The target is a DUF1330 domain-containing protein from Rhodobacterales.

Target sequence: MSALMTSTIRVKDREKLQDYLRQVKALGAQYGAEMLFSGPAQGPIAGVQDHDLVVIVRFPTTEDIDALFGSEAYAPLLDLREAAADMVILKYQDAA

Starting nanobody, numbered sequentially rather than by an antibody scheme: EVQLVESGGGLVQAGGSLRLSCVASGIDDDSFIMAWYRQPPGNERDWVATILFEHTSDADSVKGRFTVSRDNAKNTLYLQMNSLEPEDTATYYCWDIFAEIWGQGTLVTVSS

In silico complex, binder last:
């Protein structure tokens, strides 16, 4: 497994975030997603980070991450995501 | 609205076990993120464990000894604490990340 996706989350609407997370979990499973960590940030050692929650997910490849977020099934979740939370979602290649 | 009530604390000897419960109202599915924190006497609250869906994450200090679970039919979050050490003495709180509320806490005292 060679790709990571990280998401830092500041909650705006609790019920919408629950709805979003449920739907994206179901969808992500089709692309090989495996959750590695979920929990509060323990604060920064350096820099600025004020989001409440960190989620770290492993995918087989970065192309699987791109396929998930570019899928027809994901497209209707965009408005829900923005209403639910402020998120920073990044992808990383785990192996060269 | 979400309300959280912890229970199950008490006095236990080192090496013993306790199971804490957190009854939550206003939560009705397993997509909810819930956490356990603890506040040792005279210290700040420390994260213990988080559950999101069926996935759990634990602090290193409790890994292998504590297990988080939930029973959605009862709206109850559990913390099974095994191999307790005096350093585990604290008031334990459950916490709903989204509602930003804490319960009243339940005291666990581990005697040496």
């Amino acid at each position: 497994m060679s790709a990571l996706m990280t998401s830092t989350i500041r909650v705006k609407d609790r019920e919408k975030l629950q709805d979003y997370l449920r739907q994206v979990k179901a969808l992500g499973a089709q692309y090989g997603a495996e959750m590695l960590f979920s929990g509060p940030a323990q604060g920064p050692i350096a820099g600025v980070q004020d989001h409440d929650l960190v989620v770290i997910v492993r995918f087989p490849t970065t192309e699987d991450i791109d396929a998930l977020f570019g899928s027809e099934a994901y497209a209707p979740l965009l408005d829900l995501r923005e209403a639910a939370a402020d998120m920073v979602i990044l992808k990383y290649q785990d192996a060269a | 609205e979400v309300q959280l009530v912890e229970s199950g604390g008490g006095l236990v000897q080192a090496g013993g076990s306790l199971r804490l419960s957190c009854v939550a109202s206003g939560i009705d599915d397993d997509s909810f993120i819930m956490a356990w924190y603890r506040q040792p006497p005279g210290n700040e609250r420390d994260w213990v464990a988080t559950i999101l869906f069926e996935h759990t994450s634990d602090a290193d200090s409790v890994k292998g000894r504590f297990t988080v679970s939930r029973d959605n039919a009862k709206n109850t979050l559990y913390l099974q604490m095994n191999s307790l050490e005096p350093e585990d003495t604290a008031t334990y709180y459950c916490w709903d990340i989204f509602a930003e509320i804490w319960g009243q806490g339940t005291l666990v005292t581990v005697s040496s």

All structures and binding effects here are a model's predictions, presumably reasonable guesses but not measurements.

## S31G + D96K

The binder's Ser31, in CDR1, only grazes target Gln18, and its Asp96, in CDR3, grazes target Arg14. With S31G + D96K, computed binding goes down, and the nanobody has no reliable placement. Lysine may repel the arginine, or glycine may loosen the loop. The starting sequence remains the baseline.

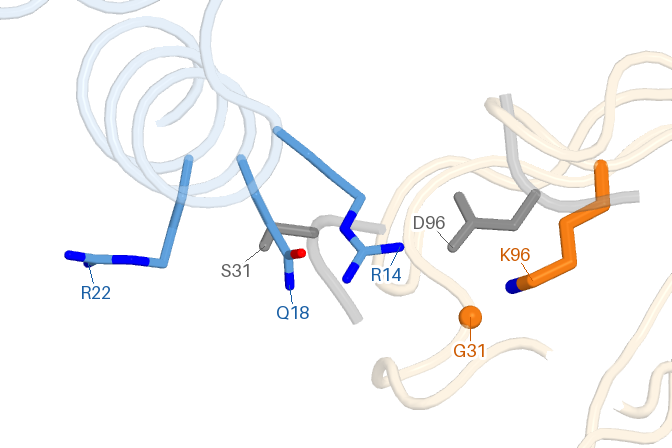
S31G + D96K near target Arg14, Gln18 and Arg22, with old side chains in gray, new ones in orange and target residues in blue. The close-ups each come from a single predicted structure, whose polar contacts are dashed; the description keeps to bonds found in a majority of the models.

## E100D

Binder Glu100, in CDR3, sits near another negative charge, target Asp52. Shortening it with E100D leaves computed binding about the same. The aspartate finds no steady partner, and binder Ile97 loses target Asp52 and Leu53, so lost packing may offset any relief from repulsion. The replacement is not kept.

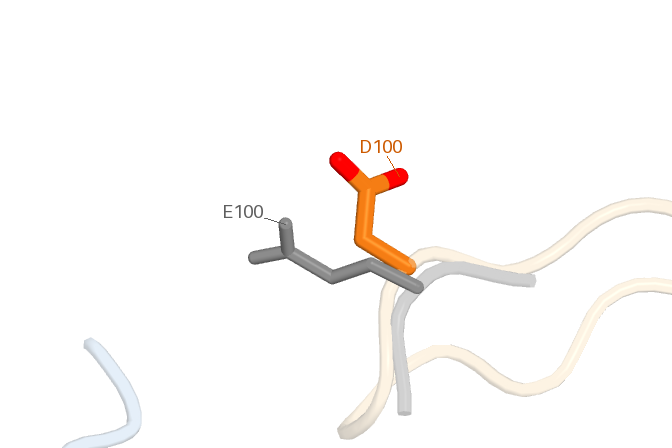
E100D, with no target residue close enough to draw.

## T50F + H55Y

In CDR2, binder Thr50 rests against target Ser38 and Gly39. Binder His55 touches target Met35 and Phe37 and hydrogen-bonds to the methionine's backbone. T50F + H55Y outperforms the start in silico and becomes the baseline.

Binder Phe50 keeps both partners and adds target Pro40 and Leu53. Binder Tyr55 adds packing against target Ser38 and bonds to that backbone instead. The larger rings probably cover the target's strands more fully, though neither can be credited alone.

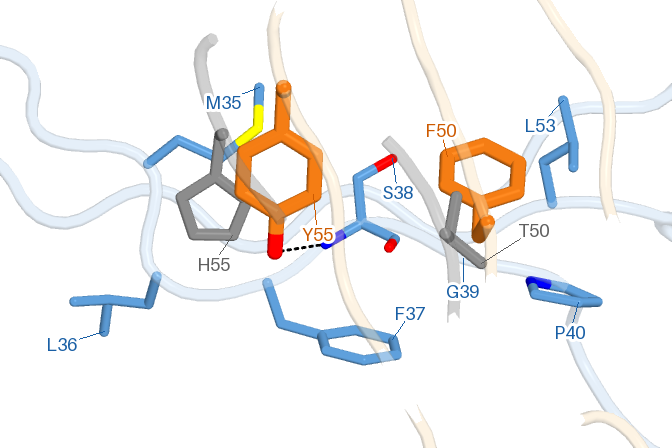
T50F + H55Y beside target Met35 through Pro40 and Leu53.

## S31T + S57R

Binder Ser31 brushes target Arg14 and Gln18, while Ser57, in CDR2, lies against target Phe37 and hydrogen-bonds to the backbone of target Ser38. S31T + S57R sends computed binding down sharply.

The threonine gains packing against target Gln18 and Arg22, but neighboring binder Phe32 loses its hold on that glutamine. The new arginine keeps target Phe37 without the backbone bond. Either loss could contribute.

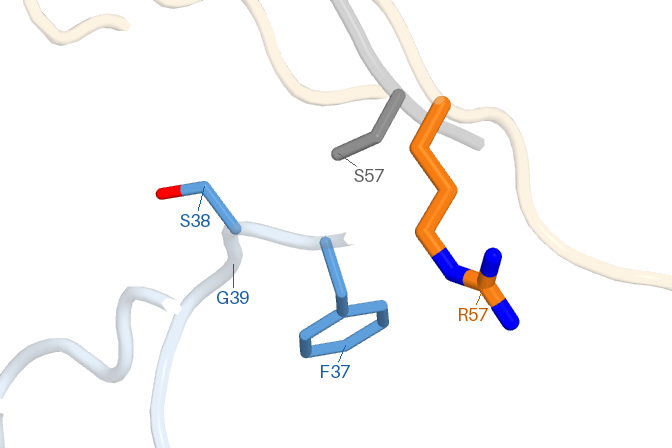
S57R beside target Phe37, Ser38 and Gly39.

## F50Y + D96R

Binder Phe50 covers target Ser38, Gly39, Pro40 and Leu53, and binder Asp96 just reaches target Arg14. F50Y + D96R underperforms badly in silico, with no dependable binding geometry. A hydroxyl may fit poorly in the packed patch, and the two arginines may repel each other.

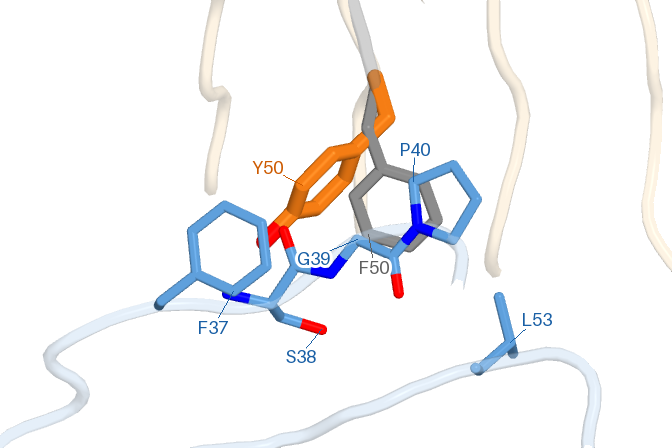
F50Y laid onto the baseline's pose, near target Phe37 through Pro40 and Leu53.

## F53Y

F53Y adds a hydroxyl to binder Phe53, a CDR2 residue lying against Gln18, Leu21 and Arg22 on a target helix. Computed binding goes down steeply, and the nanobody can no longer be placed with confidence. The site may lack room or a polar partner for the hydroxyl.

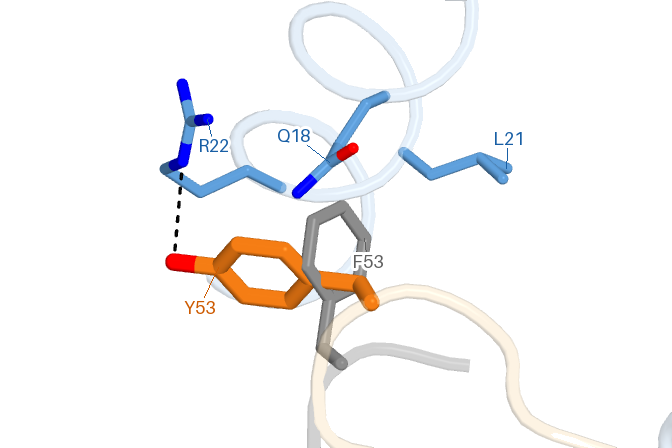
F53Y beside target Gln18, Leu21 and Arg22.

## I33G

Binder Ile33, in CDR1, touches target Leu17 and Gln18. Stripped of this side chain by I33G, the design underperforms in silico. Glycine makes no lasting contact, and binder Phe32 loses its backbone hydrogen bond to target Gln18. The isoleucine likely both packs and steadies the loop.

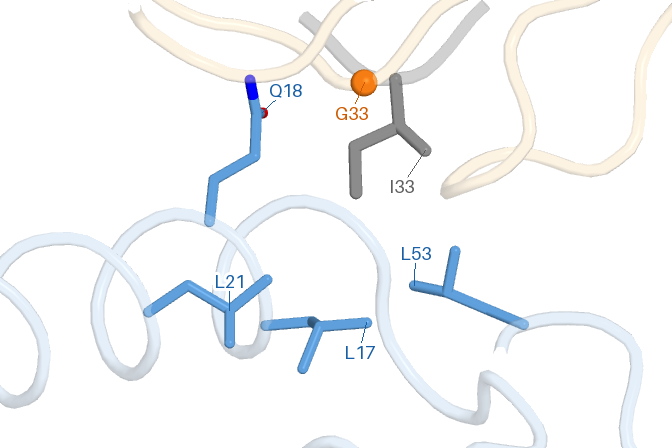
I33G near target Leu17, Gln18, Leu21 and Leu53.

## F50T + Y55F

F50T + Y55F removes the binder ring covering target Ser38 through Pro40 and Leu53, and takes the hydroxyl off binder Tyr55, which bonds to the backbone of target Ser38. Computed binding goes down a long way.

The threonine contacts only target Ser38, though it does bond to the backbone. The phenylalanine touches target Met35 and Leu36 and makes no hydrogen bond. Thinner coverage of the strands is a plausible cause.

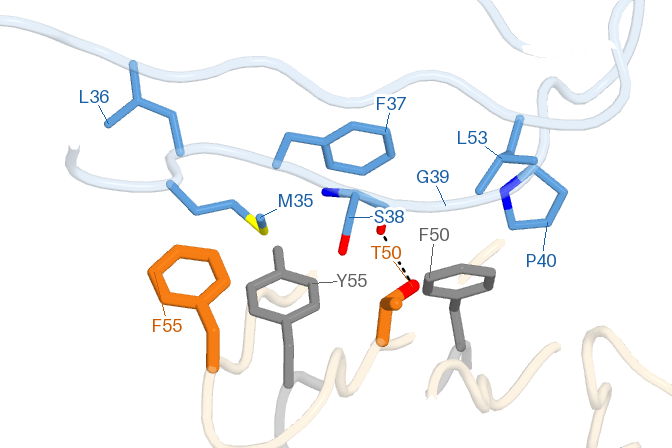
F50T + Y55F beside target Met35 through Pro40 and Leu53.

## D30P + D96I

Binder Asp30, in CDR1, makes a backbone hydrogen bond with target Arg14, which binder Asp96 lightly touches. D30P + D96I underperforms the baseline in silico. Isoleucine packs against the arginine, but proline loses the bond. Removing two negative charges near a positive one may hurt, as may constraining the loop.

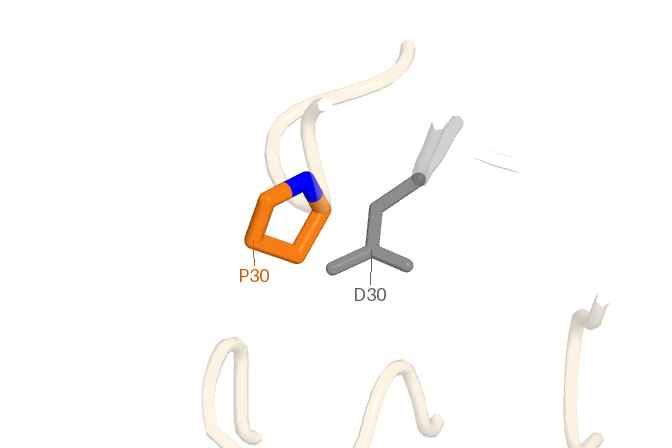
D30P, with no target residue near enough to show.

## D30S

D30S changes only binder Asp30, with its backbone bond to target Arg14. Computed binding is essentially unchanged, and the baseline stands. Serine holds no steady contact, which suggests that the bond is dispensable and that the previous drop comes from proline itself or from D96I.

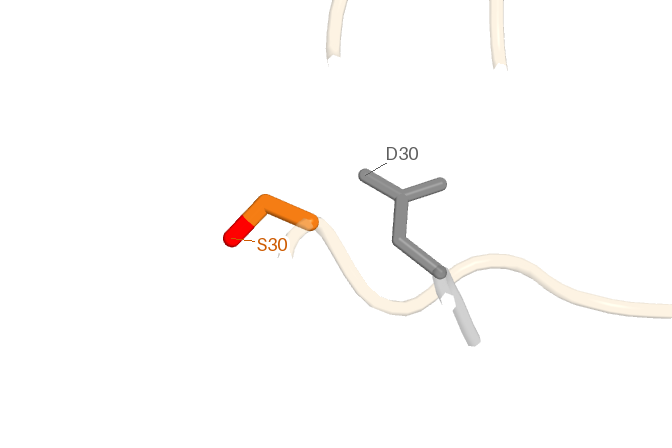
D30S, with the old binder laid onto the new pose and no target residue in drawing range.

## F53I

F53I puts a branched side chain in place of the binder ring that meets target Gln18, Leu21 and Arg22. The design underperforms heavily in silico and finds no convincing pose. Hydrophobicity alone seems insufficient here, and the ring's flat shape and reach probably matter.

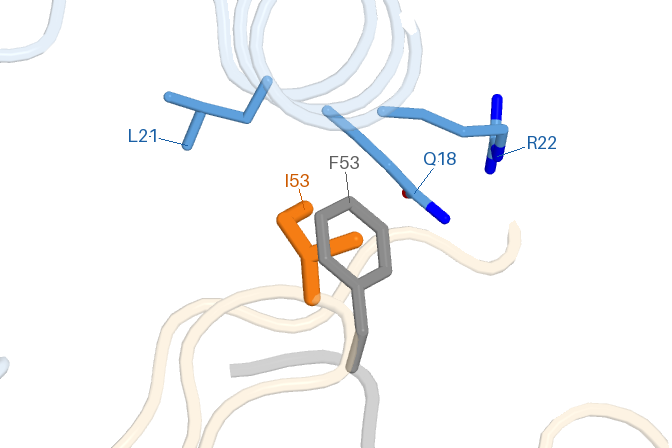
F53I beside target Gln18, Leu21 and Arg22.

## D96Y

Binder Asp96, in glancing contact with target Arg14, now changes alone. With D96Y, computed binding goes down. Tyrosine packs against the arginine, but binder Ile33 loses target Leu17 and Gln18. The small acid may offer a favorable charge or support the loops in a way that bulkier residues cannot.

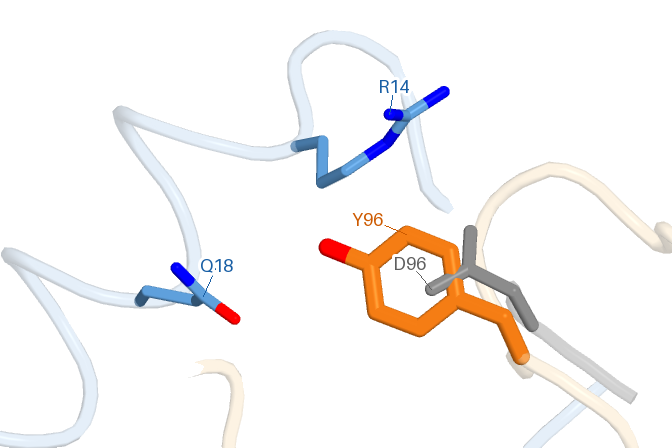
D96Y near target Arg14 and Gln18.

## F32Y + S57D

Binder Phe32, in CDR1, holds target Gln18 through packing and a backbone hydrogen bond. Binder Ser57 touches target Phe37 and bonds to the backbone of target Ser38. Under F32Y + S57D, computed binding goes down sharply. No trustworthy pose emerges, so the contacts cannot show which replacement is responsible.

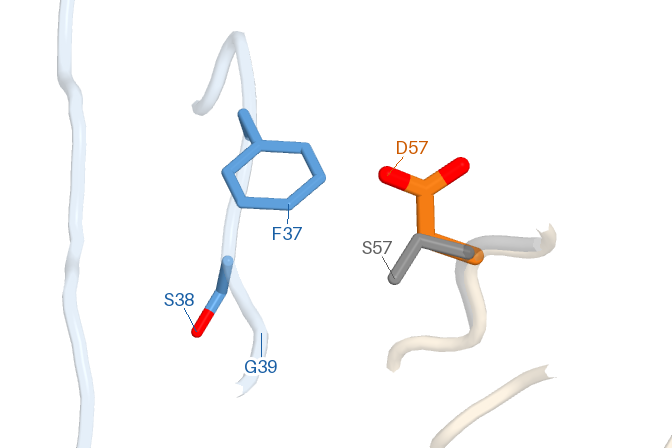
S57D laid onto the baseline's pose, beside target Phe37, Ser38 and Gly39.

## Y55V

Binder Tyr55 spans target Met35, Phe37 and Ser38, bonding to the serine's backbone. Y55V underperforms by a wide margin in silico, and the nanobody's position becomes uncertain. Valine is probably too short to cover this strand, and its side chain cannot hydrogen-bond.

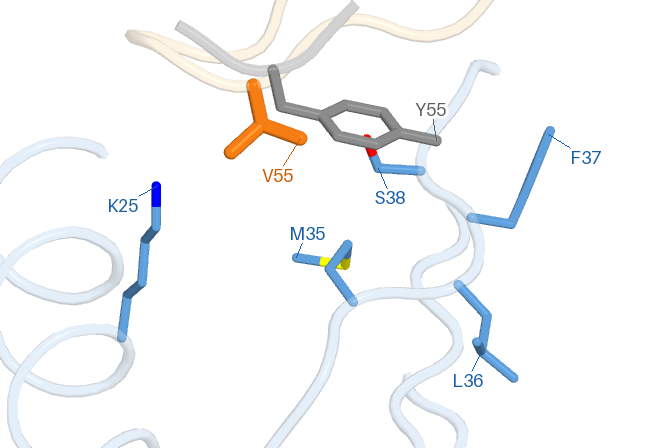
Y55V near target Lys25 and Met35 through Ser38.

## Y55T + F98E

Y55T + F98E replaces the same strand-covering tyrosine along with binder Phe98, a CDR3 residue touching target Val11, Asp13 and Arg14. Computed binding goes down.

Threonine only skims target Lys25 and Ser38, while glutamate forms a salt bridge with target Arg14. The bridge apparently does not make up for the packing of two lost rings.

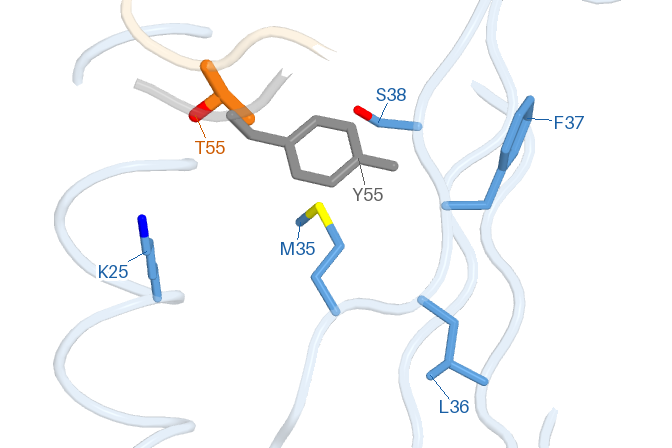
Y55T near target Lys25 and Met35 through Ser38.

## L52Y + W95V

Binder Leu52, in CDR2, has faint contact with target Leu21, Met35 and Ser38, as does binder Trp95, in CDR3, with target Leu53. L52Y + W95V underperforms in silico.

Tyrosine bonds to target Ser38 and packs there and against target Gly39 and Leu53, while valine has no stable partner. The pose shifts and binder Phe32 leaves target Gln18, a rearrangement that may cost more than the new contacts return.

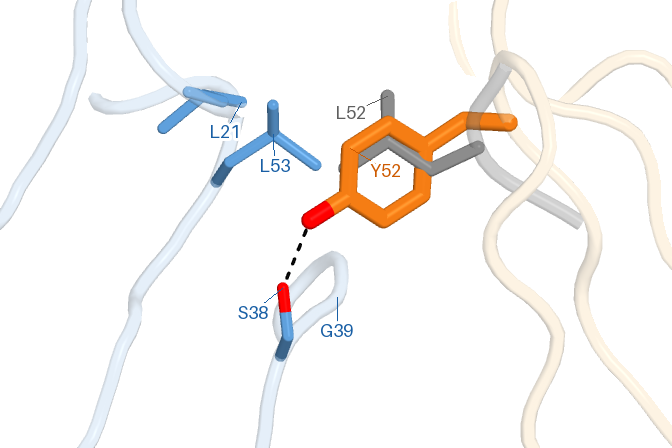
L52Y near target Leu21, Ser38, Gly39 and Leu53, with the old binder laid onto the new pose.

## I97F + F98L

In CDR3, binder Ile97 touches target Val11, Arg14 and Leu53, and binder Phe98 touches target Val11, Asp13 and Arg14. I97F + F98L effectively moves the ring back one position. Computed binding goes up, making this the new baseline.

Binder Phe97 meets target Val11, Arg14, Leu17 and Gln18, with a backbone hydrogen bond to the arginine. Binder Leu98 lies against target Arg14, Glu15 and Gln18. Together they seem to fit the helix better, even though binder Ile33 loses its contacts there.

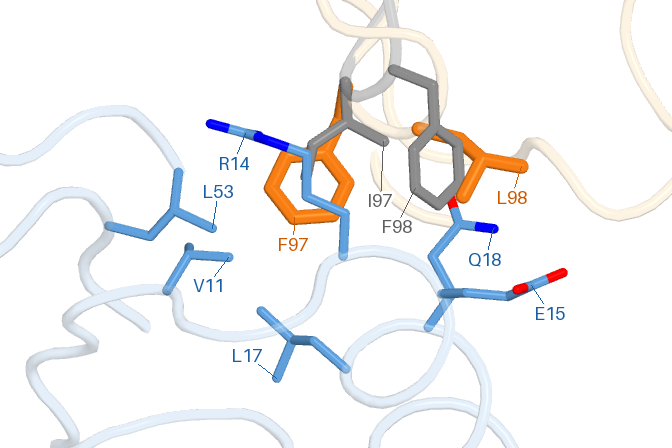
I97F + F98L near target Val11, Arg14, Glu15, Leu17 and Gln18, with the old binder laid onto the new pose.

## E100D revisited

In the current baseline, binder Glu100 packs against target Arg14 and forms a salt bridge with it. Here E100D outperforms the baseline in silico and is carried forward.

Aspartate makes the same contacts, so they do not explain the gain, though a shorter chain may give up less freedom in forming the bridge. The same replacement is neutral in the starting design, which lacks this bridge.

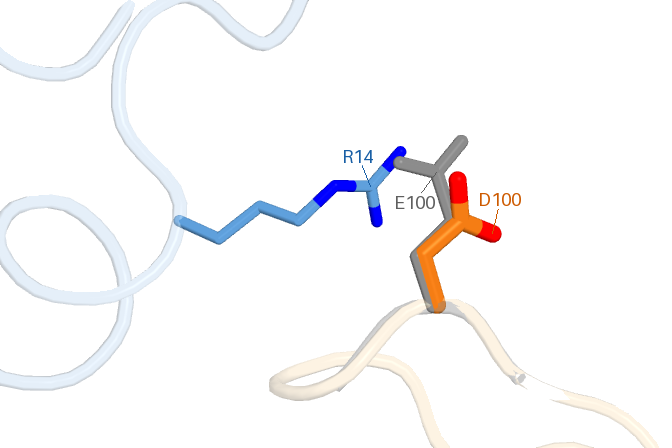
E100D beside target Arg14.

## F53L + Y55Q

Binder Phe53 now rests against target Leu21, Arg22 and Lys25, and binder Tyr55 against target Lys25 and Met35. With F53L + Y55Q, computed binding goes down steeply.

Leucine retains only target Lys25, while glutamine touches target Met35 and bonds to target Ser38. Lost aromatic packing is the likely cause, though the two effects cannot be separated.

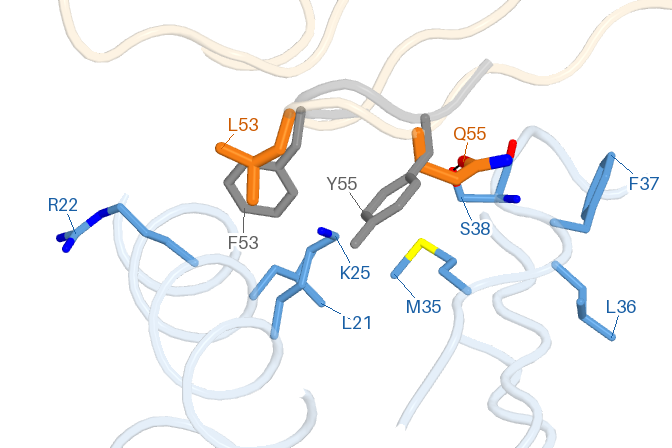
F53L + Y55Q near target Leu21, Arg22, Lys25 and Met35 through Ser38.

## What this target wants

The best design carries T50F + H55Y + I97F + F98L + E100D. It far outperforms the start in silico, and its interface is predicted with confidence.

Final sequence: EVQLVESGGGLVQAGGSLRLSCVASGIDDDSFIMAWYRQPPGNERDWVAFILFEYTSDADSVKGRFTVSRDNAKNTLYLQMNSLEPEDTATYYCWDFLADIWGQGTLVTVSS

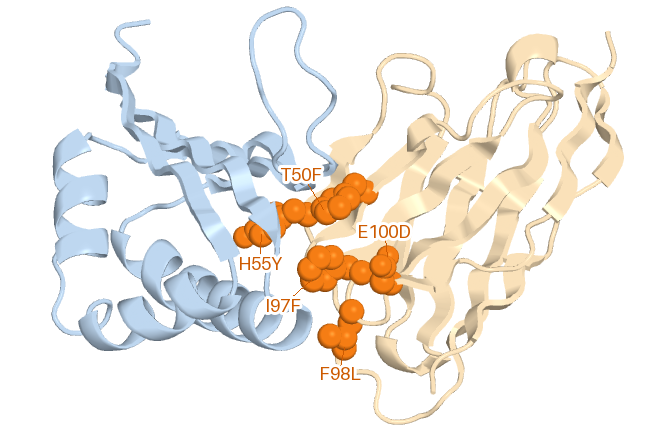
The final complex, with the target in pale blue, the binder in pale orange and side chains that differ from the start as orange spheres.

Along the target's strands, the predictions favor broad aromatic coverage: binder Phe50 over target Ser38 through Pro40 and Leu53, and binder Tyr55 at target Met35. Binder Trp47, a framework residue never varied, covers target Phe37 and Pro40, and the binder's small Ser57 bonds to the strand's backbone.

Along the helix, they favor phenylalanine at binder position 53, against target Leu21, Arg22 and Lys25, and the binder pair Phe97 and Leu98 around target Arg14 and Gln18. Binder Phe32 adds packing and a backbone bond at that glutamine. Acids meet the helix's positive charges, with binder Asp100 preferred over glutamate at target Arg14, and the unvaried binder Glu54 bridging to target Lys25.

On the binder, the predictions argue against adding a hydroxyl to Phe53, removing the ring at position 53 or 55, cutting Ile33 to glycine, or replacing Asp96 with something bulky. Charged residues at 57 and positive ones at 96 also look unfavorable, though they appear only in paired replacements. Overall, the predictions favor well-fitted rings on both strand and helix, with short acids near target Arg14.